Designing a nanobody against a DUF4298 domain-containing protein

A tryptophan sits in a loop of this target, offering a broad aromatic ring beside a helical surface of mixed hydrophobic and acidic residues. The target is a DUF4298 domain-containing protein from Flavobacteriaceae, possibly just one domain of it, and the binder is a nanobody. All structures and binding outcomes here are computed, not measured.

Target sequence: MTYIQVIIEIIKNVNSRIDEQTNLIWTKYDRASDIKSELETDIKDFENGNLEKLEKYSLYFGPTGTFQEISIPNGWGEDFILMANQFDELYEKIKAST

Starting nanobody: QVQLQESGGGLVQAGGSLRLSCAASGNIIVNVPVGWYRQAPGKEREFVAGIKSDKEPPADSVKGRFTISRDNAKNTVYLQMNSLKPEDTAVYYCAAWSVKVRHLYWGQGTQVTVSS

Structure prediction before any mutation:
Amino acid sequence: MTYIQVIIEIIKNVNSRIDEQTNLIWTKYDRASDIKSELETDIKDFENGNLEKLEKYSLYFGPTGTFQEISIPNGWGEDFILMANQFDELYEKIKAST
Amino acid sequence: QVQLQESGGGLVQAGGSLRLSCAASGNIIVNVPVGWYRQAPGKEREFVAGIKSDKEPPADSVKGRFTISRDNAKNTVYLQMNSLKPEDTAVYYCAAWSVKVRHLYWGQGTQVTVSS
């Protein structure tokens, strides 16, 4: 898989963990459907080669980022650390190739 | 680097209360997220409560029976457990999410046993 294809799979993994029971208490989102719609739109754009929103995900996976703040209250904060480390490595490689 | 030590576990009757402490040494845990997890025999570790900072509400999964708090002066996070039930029996762990090195630090765990 290409670097961006692996990033897409990571973001899909995050999306699969978010549902109507997800606790969003530390985020700006009122409803799970709002963040899921955002992720699904961006995934489609990335699959079509439009990477304009990719930098946003470096913030979402970053310290105090949205994905950290979802993962902890919902019990997958340990898995988040693994995903964030993998994202950071791949994102740096994409930036270095442009 | 952070080292975490839980204390305050033990044997308690159903309906009773315990306060767990998670004391940090090495680095200060002010402004890093801290969570409590528990693992009962034969079950996967599960999230109990989390605290991000003094300015955000804590998160909790135990429907108002458990309260997490932080004392920054003591570099310590607490879990107040009230109305304890036998199903609360588990090893309780604290964990801290370091943002500088992207790392999750775990304590050693403290046993809580709730008898009927």

Numbering runs sequentially along each chain, with no antibody scheme. The nanobody's CDR2 loop meets the target's tryptophan, W26, while CDR3 lies across the target from F61 to D88. Between them, P33 of CDR1 and framework residue F47 touch the target's I72. Each trial makes replacements in the nanobody and is compared with the incumbent, the best design so far.

Trial 1 is L104F in CDR3, where the leucine rests against the target's E78. What does an aromatic ring do here?

Prediction: Binding weakens. The ring reaches target G77 and I81 as well as E78, and binder R102 gains a hydrogen bond to target N85, but binder W97 stops packing against G77. The two aromatic side chains may be competing for space.

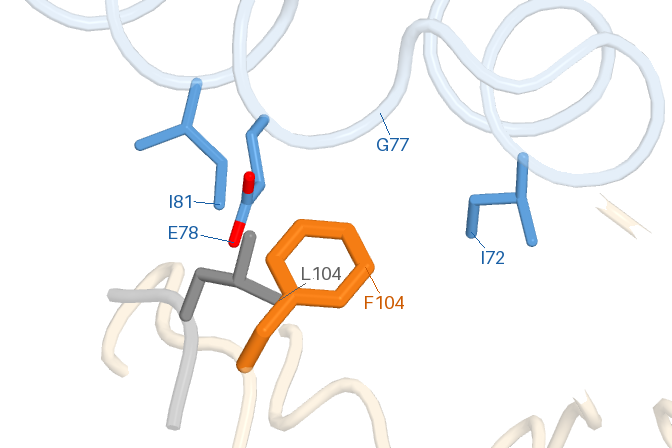
L104F near I72, G77, E78 and I81, with the old side chain gray, the new one orange and target residues blue. Here and below, any dashes link polar atoms that lie close in one sampled model; the text counts only contacts that most of the models share.

Trial 2 is V99S in CDR3, where the valine contacts the target's P63. How does a small polar side chain compare?

Prediction: There is essentially no change, and the incumbent stays. Serine only grazes P63, which suggests that the valine's packing contributes little.

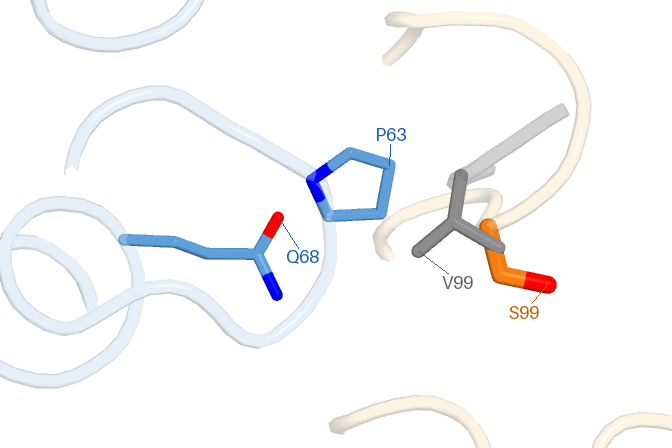
V99S beside target P63 and Q68.

Trial 3 is P57L in CDR2. The proline lies against target I25, and its backbone hydrogen-bonds to target W26. Does leucine suit this spot?

Prediction: The loss is large, and no reliable binding pose emerges. Leucine may be too bulky, or the loop may depend on proline's rigidity.

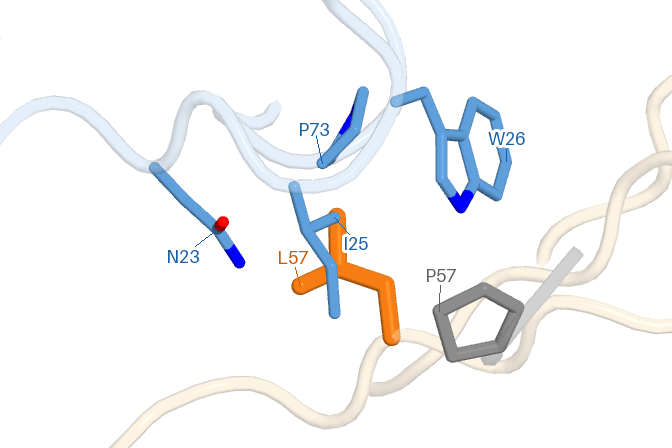
P57L, laid onto the earlier design's pose, near target N23, I25, W26 and P73.

Trial 4, P57R, changes the same proline beside target I25 and W26. What about a long, charged side chain?

Prediction: This variant is a far poorer predicted binder, again without a dependable pose. Leucine and arginine differ in chemistry but are both larger than proline, so size is a plausible shared cause.

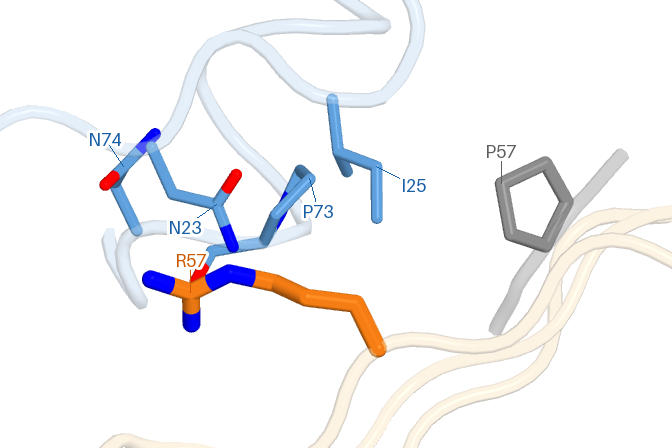
P57R, laid onto the earlier design's pose, near target N23, I25, P73 and N74.

Trial 5 is R102Y in CDR3. On the target, the arginine hydrogen-bonds to the F61 backbone, lies along I81 and A84, and forms a salt bridge with D88. Can tyrosine take its place?

Prediction: Binding is predicted to weaken sharply, and the complex cannot be placed with confidence. Tyrosine lacks both the positive charge and the multiple hydrogen-bond donors that probably anchor arginine here.

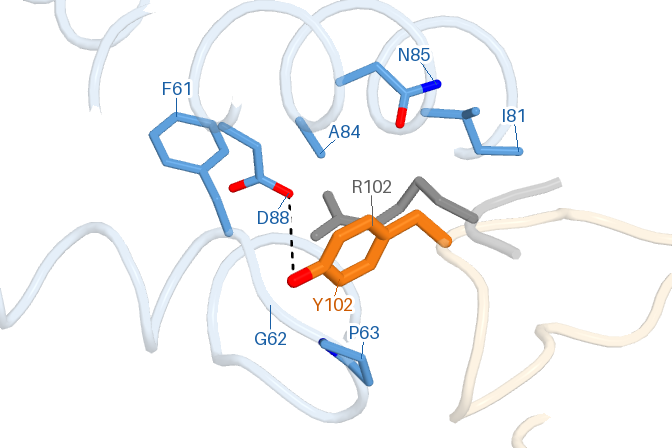
R102Y among target F61, P63, I81, A84, N85 and D88.

Trial 6, L104W, returns to the leucine against target E78. How does the largest aromatic side chain fare?

Prediction: It underperforms badly in silico and yields no trustworthy pose. The double ring probably needs more room than is available near binder W97.

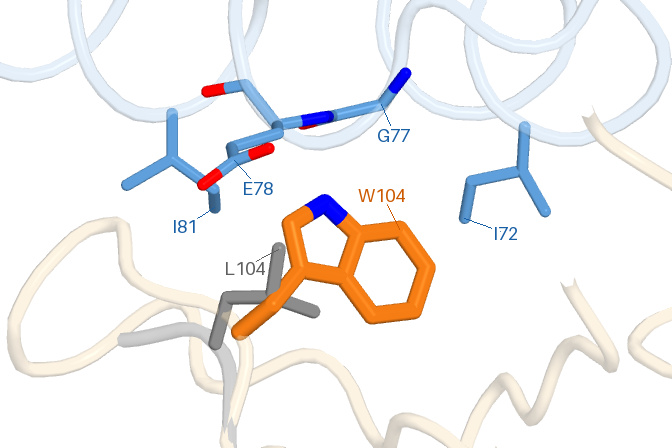
L104W, laid onto the earlier design's pose, near target I72, G77, E78 and I81.

Trial 7 is W97Y+H103A+L104F, all in CDR3. W97 contacts target I72, G77 and I81 and hydrogen-bonds to the G77 backbone, H103 only brushes target I81, and L104 meets target E78. What do these replacements do together?

Prediction: The combination outperforms in silico and becomes the incumbent. On the target, Y97 contacts Q68, I72 and I81 but gives up G77, F104 covers G77, E78 and I81, and A103 remains peripheral. Binder R102 adds a hydrogen bond to target N85. A smaller ring at 97 may make room for F104, which was a predicted loss alone, but no single replacement can be credited.

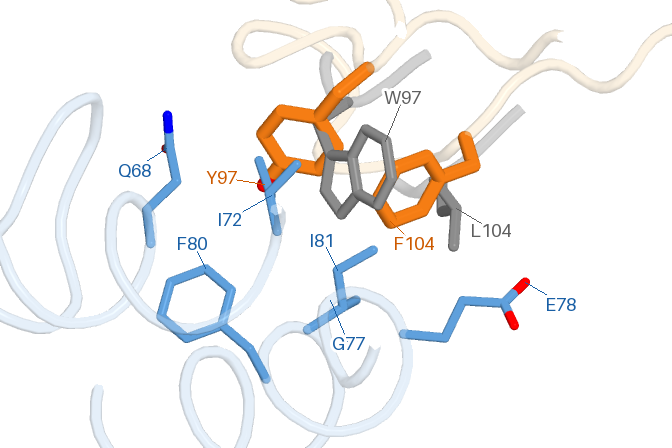
W97Y and L104F near target Q68, I72, G77, E78, F80 and I81.

Trial 8 is F104Y. The phenylalanine now lies over target G77, E78 and I81. What difference does a hydroxyl make?

Prediction: The variant is predicted to bind far more weakly, with no well-defined pose. The hydroxyl may crowd the ring's tip, or be shielded from water without finding a partner.

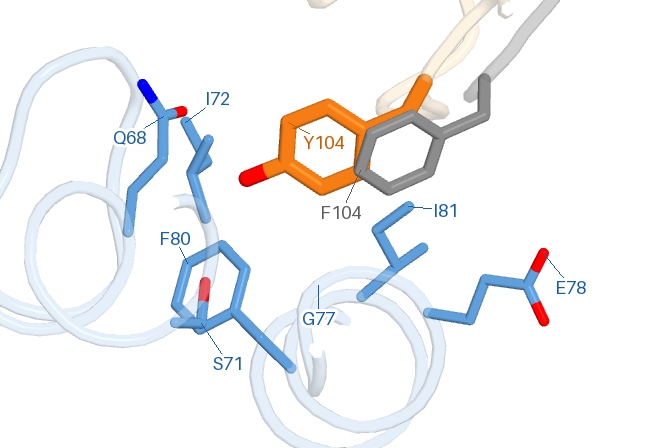
F104Y near target Q68, I72, G77, E78, F80 and I81.

Trial 9 is P58R in CDR2, where the proline scarcely touches target I25 and W26. What happens with arginine at this edge?

Prediction: A large loss follows, and the arginine makes no consistent contact with the target. Direct contacts do not explain the result, though the proline may help shape CDR2.

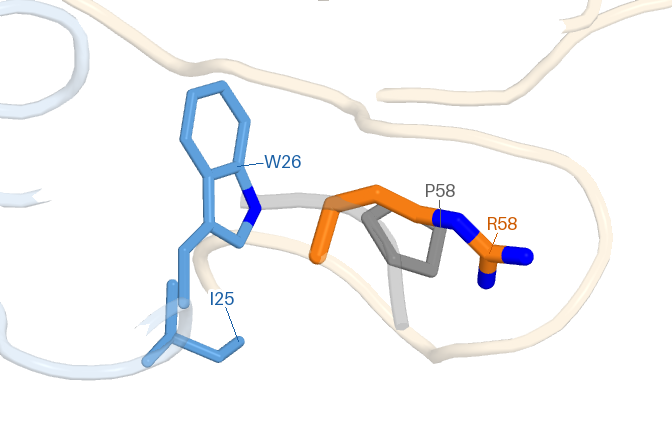
P58R near target I25 and W26.

Trial 10 is P57A, at the proline that meets target I25 and bonds through its backbone to target W26. How does alanine compare?

Prediction: Binding strengthens, and P57A is carried forward. A57 contacts target P73, while binder K55 now makes a backbone hydrogen bond to W26. The loop appears to resettle around the smaller residue, suggesting that bulk, more than lost rigidity, hurt the leucine and arginine variants.

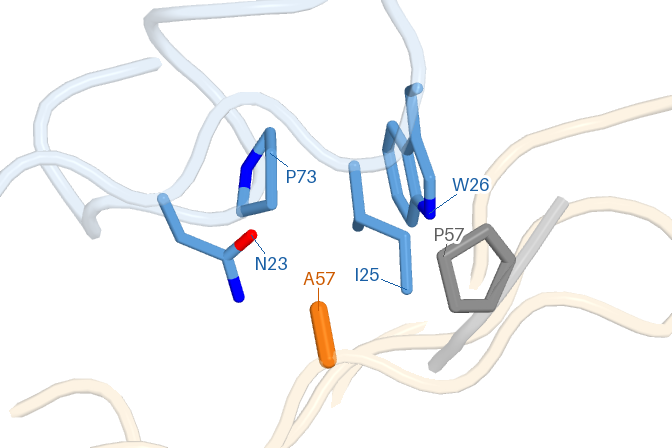
P57A near target N23, I25, W26 and P73, with the old binder laid onto the new pose.

Trial 11 is K52N in CDR2. The lysine lies against target W26 and E69, forming a salt bridge with the latter. Can a neutral polar residue do that job?

Prediction: The variant is a poorer predicted binder. Asparagine still touches W26 and hydrogen-bonds to E69, but that bond probably does not repay the lost charge pairing.

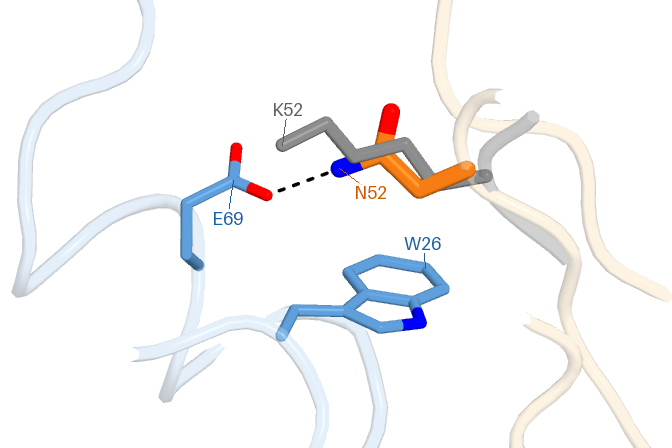
K52N with target W26 and E69.

Trial 12 is Y97F in CDR3, where the tyrosine contacts target Q68, I72 and I81. What does removing its hydroxyl do?

Prediction: This is a gain, and F97 joins the incumbent. The ring keeps the same partners, although binder F104 loses a contact with I72. The contacts offer no clear explanation, but a wholly nonpolar ring may sit more comfortably against the isoleucines.

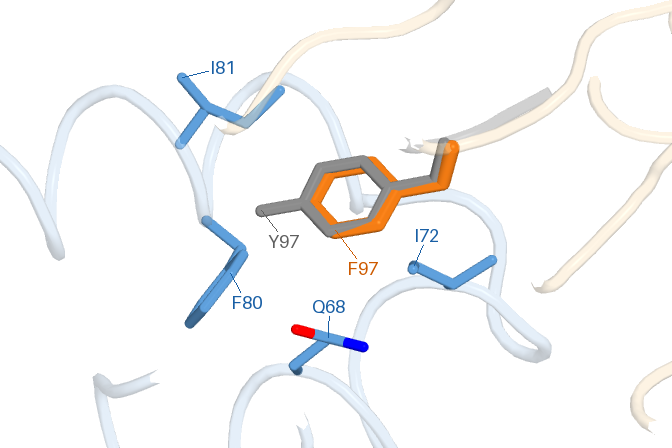
Y97F among target Q68, I72, F80 and I81.

Trial 13 is E56P in CDR2, where the glutamate just skims target I25. Does a neutral, rigid residue matter here?

Prediction: Binding is about level, so E56 stays. Proline is equally marginal to I25, and neither side chain seems to do much at the interface.

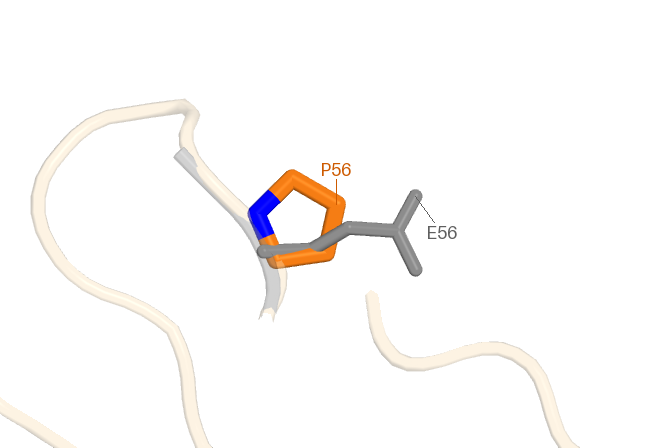
E56P, with no target residue close enough to be drawn.

Trial 14 repeats K52N, now with F97 present. The lysine still lies on target W26 and pairs with target E69. How does asparagine fare in this setting?

Prediction: It again underperforms in silico, keeping the W26 contact and trading the salt bridge for a hydrogen bond. Binder A57 shifts from target P73 to W26, and binder F47 loses target G75. The repeat supports a role for lysine's charge and reach.

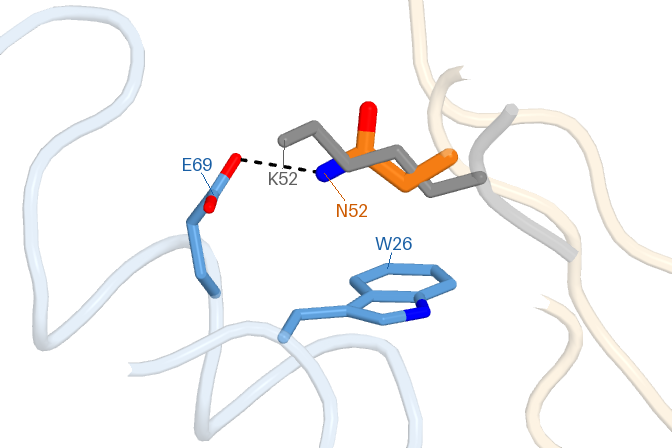
K52N in the design carrying F97, with target W26 and E69.

Trial 15 is R102Q. Besides its packing and its salt bridge to target D88, the arginine now hydrogen-bonds to target N85 and the backbones of F61 and A84. Is glutamine a workable substitute?

Prediction: The predicted loss is severe, with no convincing pose. Glutamine can donate hydrogen bonds, but it is shorter and uncharged, and probably cannot serve these partners together.

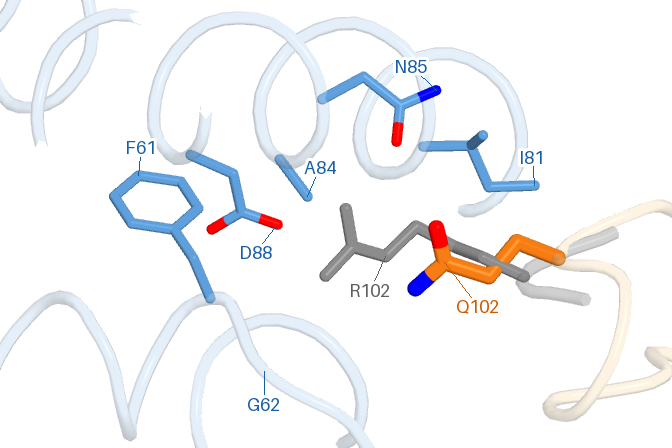
R102Q near target F61, G62, I81, A84, N85 and D88.

Trial 16 revisits V99S, with the valine still against target P63. What does serine do in the current CDR3?

Prediction: The variant is predicted to bind more tightly and becomes the incumbent. S99 keeps the P63 contact and adds a hydrogen bond to target Q68. The same replacement was neutral in trial 2, so the intervening changes may have brought its hydroxyl within reach of a partner.

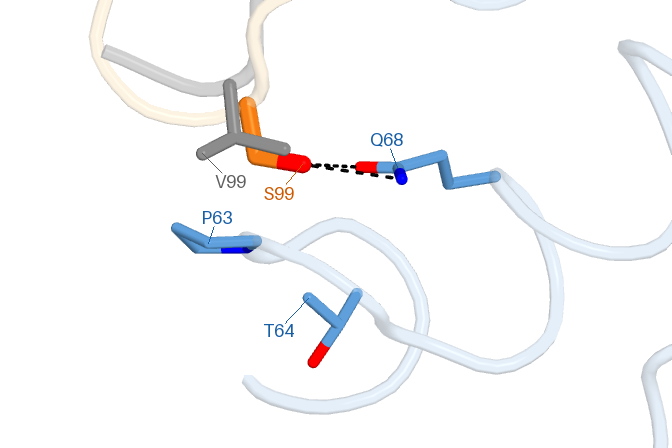
V99S beside target P63, T64 and Q68.

Trial 17 is R102F, at the arginine that links target F61, I81, A84, N85 and D88. Can hydrophobic packing replace those interactions?

Prediction: Binding weakens greatly. The ring contacts target P63, F80, I81 and A84, and binder F104 gains target I72. However, the arginine's polar bonds vanish, and binder S99 loses both P63 and Q68. Added packing seems a poor exchange for that network.

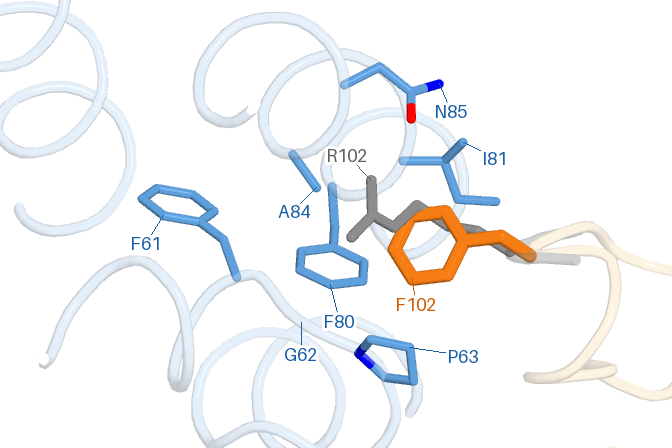
R102F among target F61, P63, F80, I81, A84 and N85.

Trial 18 is I51W in CDR2, where the isoleucine hardly touches target W26. What does a much larger side chain bring?

Prediction: It underperforms by a wide margin in silico. W51 is just as peripheral, and binder A57 gains a contact with W26. The contacts do not account for the loss, which may reflect crowding within the nanobody.

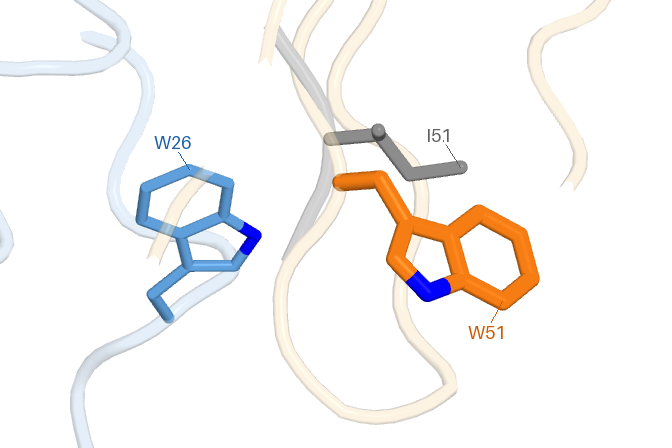
I51W near target W26.

The best design overall comes from trial 16 and differs from the start by P57A+W97F+V99S+H103A+L104F. It is a far better predicted binder, with a confidently modelled interface.

Final nanobody: QVQLQESGGGLVQAGGSLRLSCAASGNIIVNVPVGWYRQAPGKEREFVAGIKSDKEAPADSVKGRFTISRDNAKNTVYLQMNSLKPEDTAVYYCAAFSSKVRAFYWGQGTQVTVSS

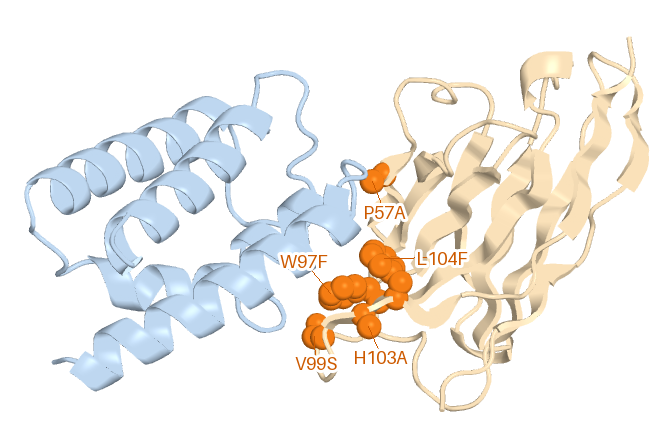
The final complex, with the target pale blue, the binder pale orange and side chains that differ from the start as orange spheres.

The predictions favor positively charged anchors on either side of a hydrophobic center. Arginine at binder position 102 pairs with target D88 and hydrogen-bonds to the surrounding residues, while lysine at 52 lies on target W26 and pairs with E69. Every neutral substitute tried at these positions weakens predicted binding.

Between the anchors, the target's I72, G77 and I81 patch favors phenylalanines at binder positions 97 and 104, with the latter helpful only as part of a combined change. In that setting, serine at 99 can bond to target Q68. Alanine at 57 meets target P73 and goes with a backbone bond from binder K55 to target W26, while binder P33 and F47 complete the surface.

The predictions argue against long side chains at binder position 57, tyrosine or tryptophan at 104, arginine at 58 and tryptophan at 51, even though those last two positions have almost no contact with the target.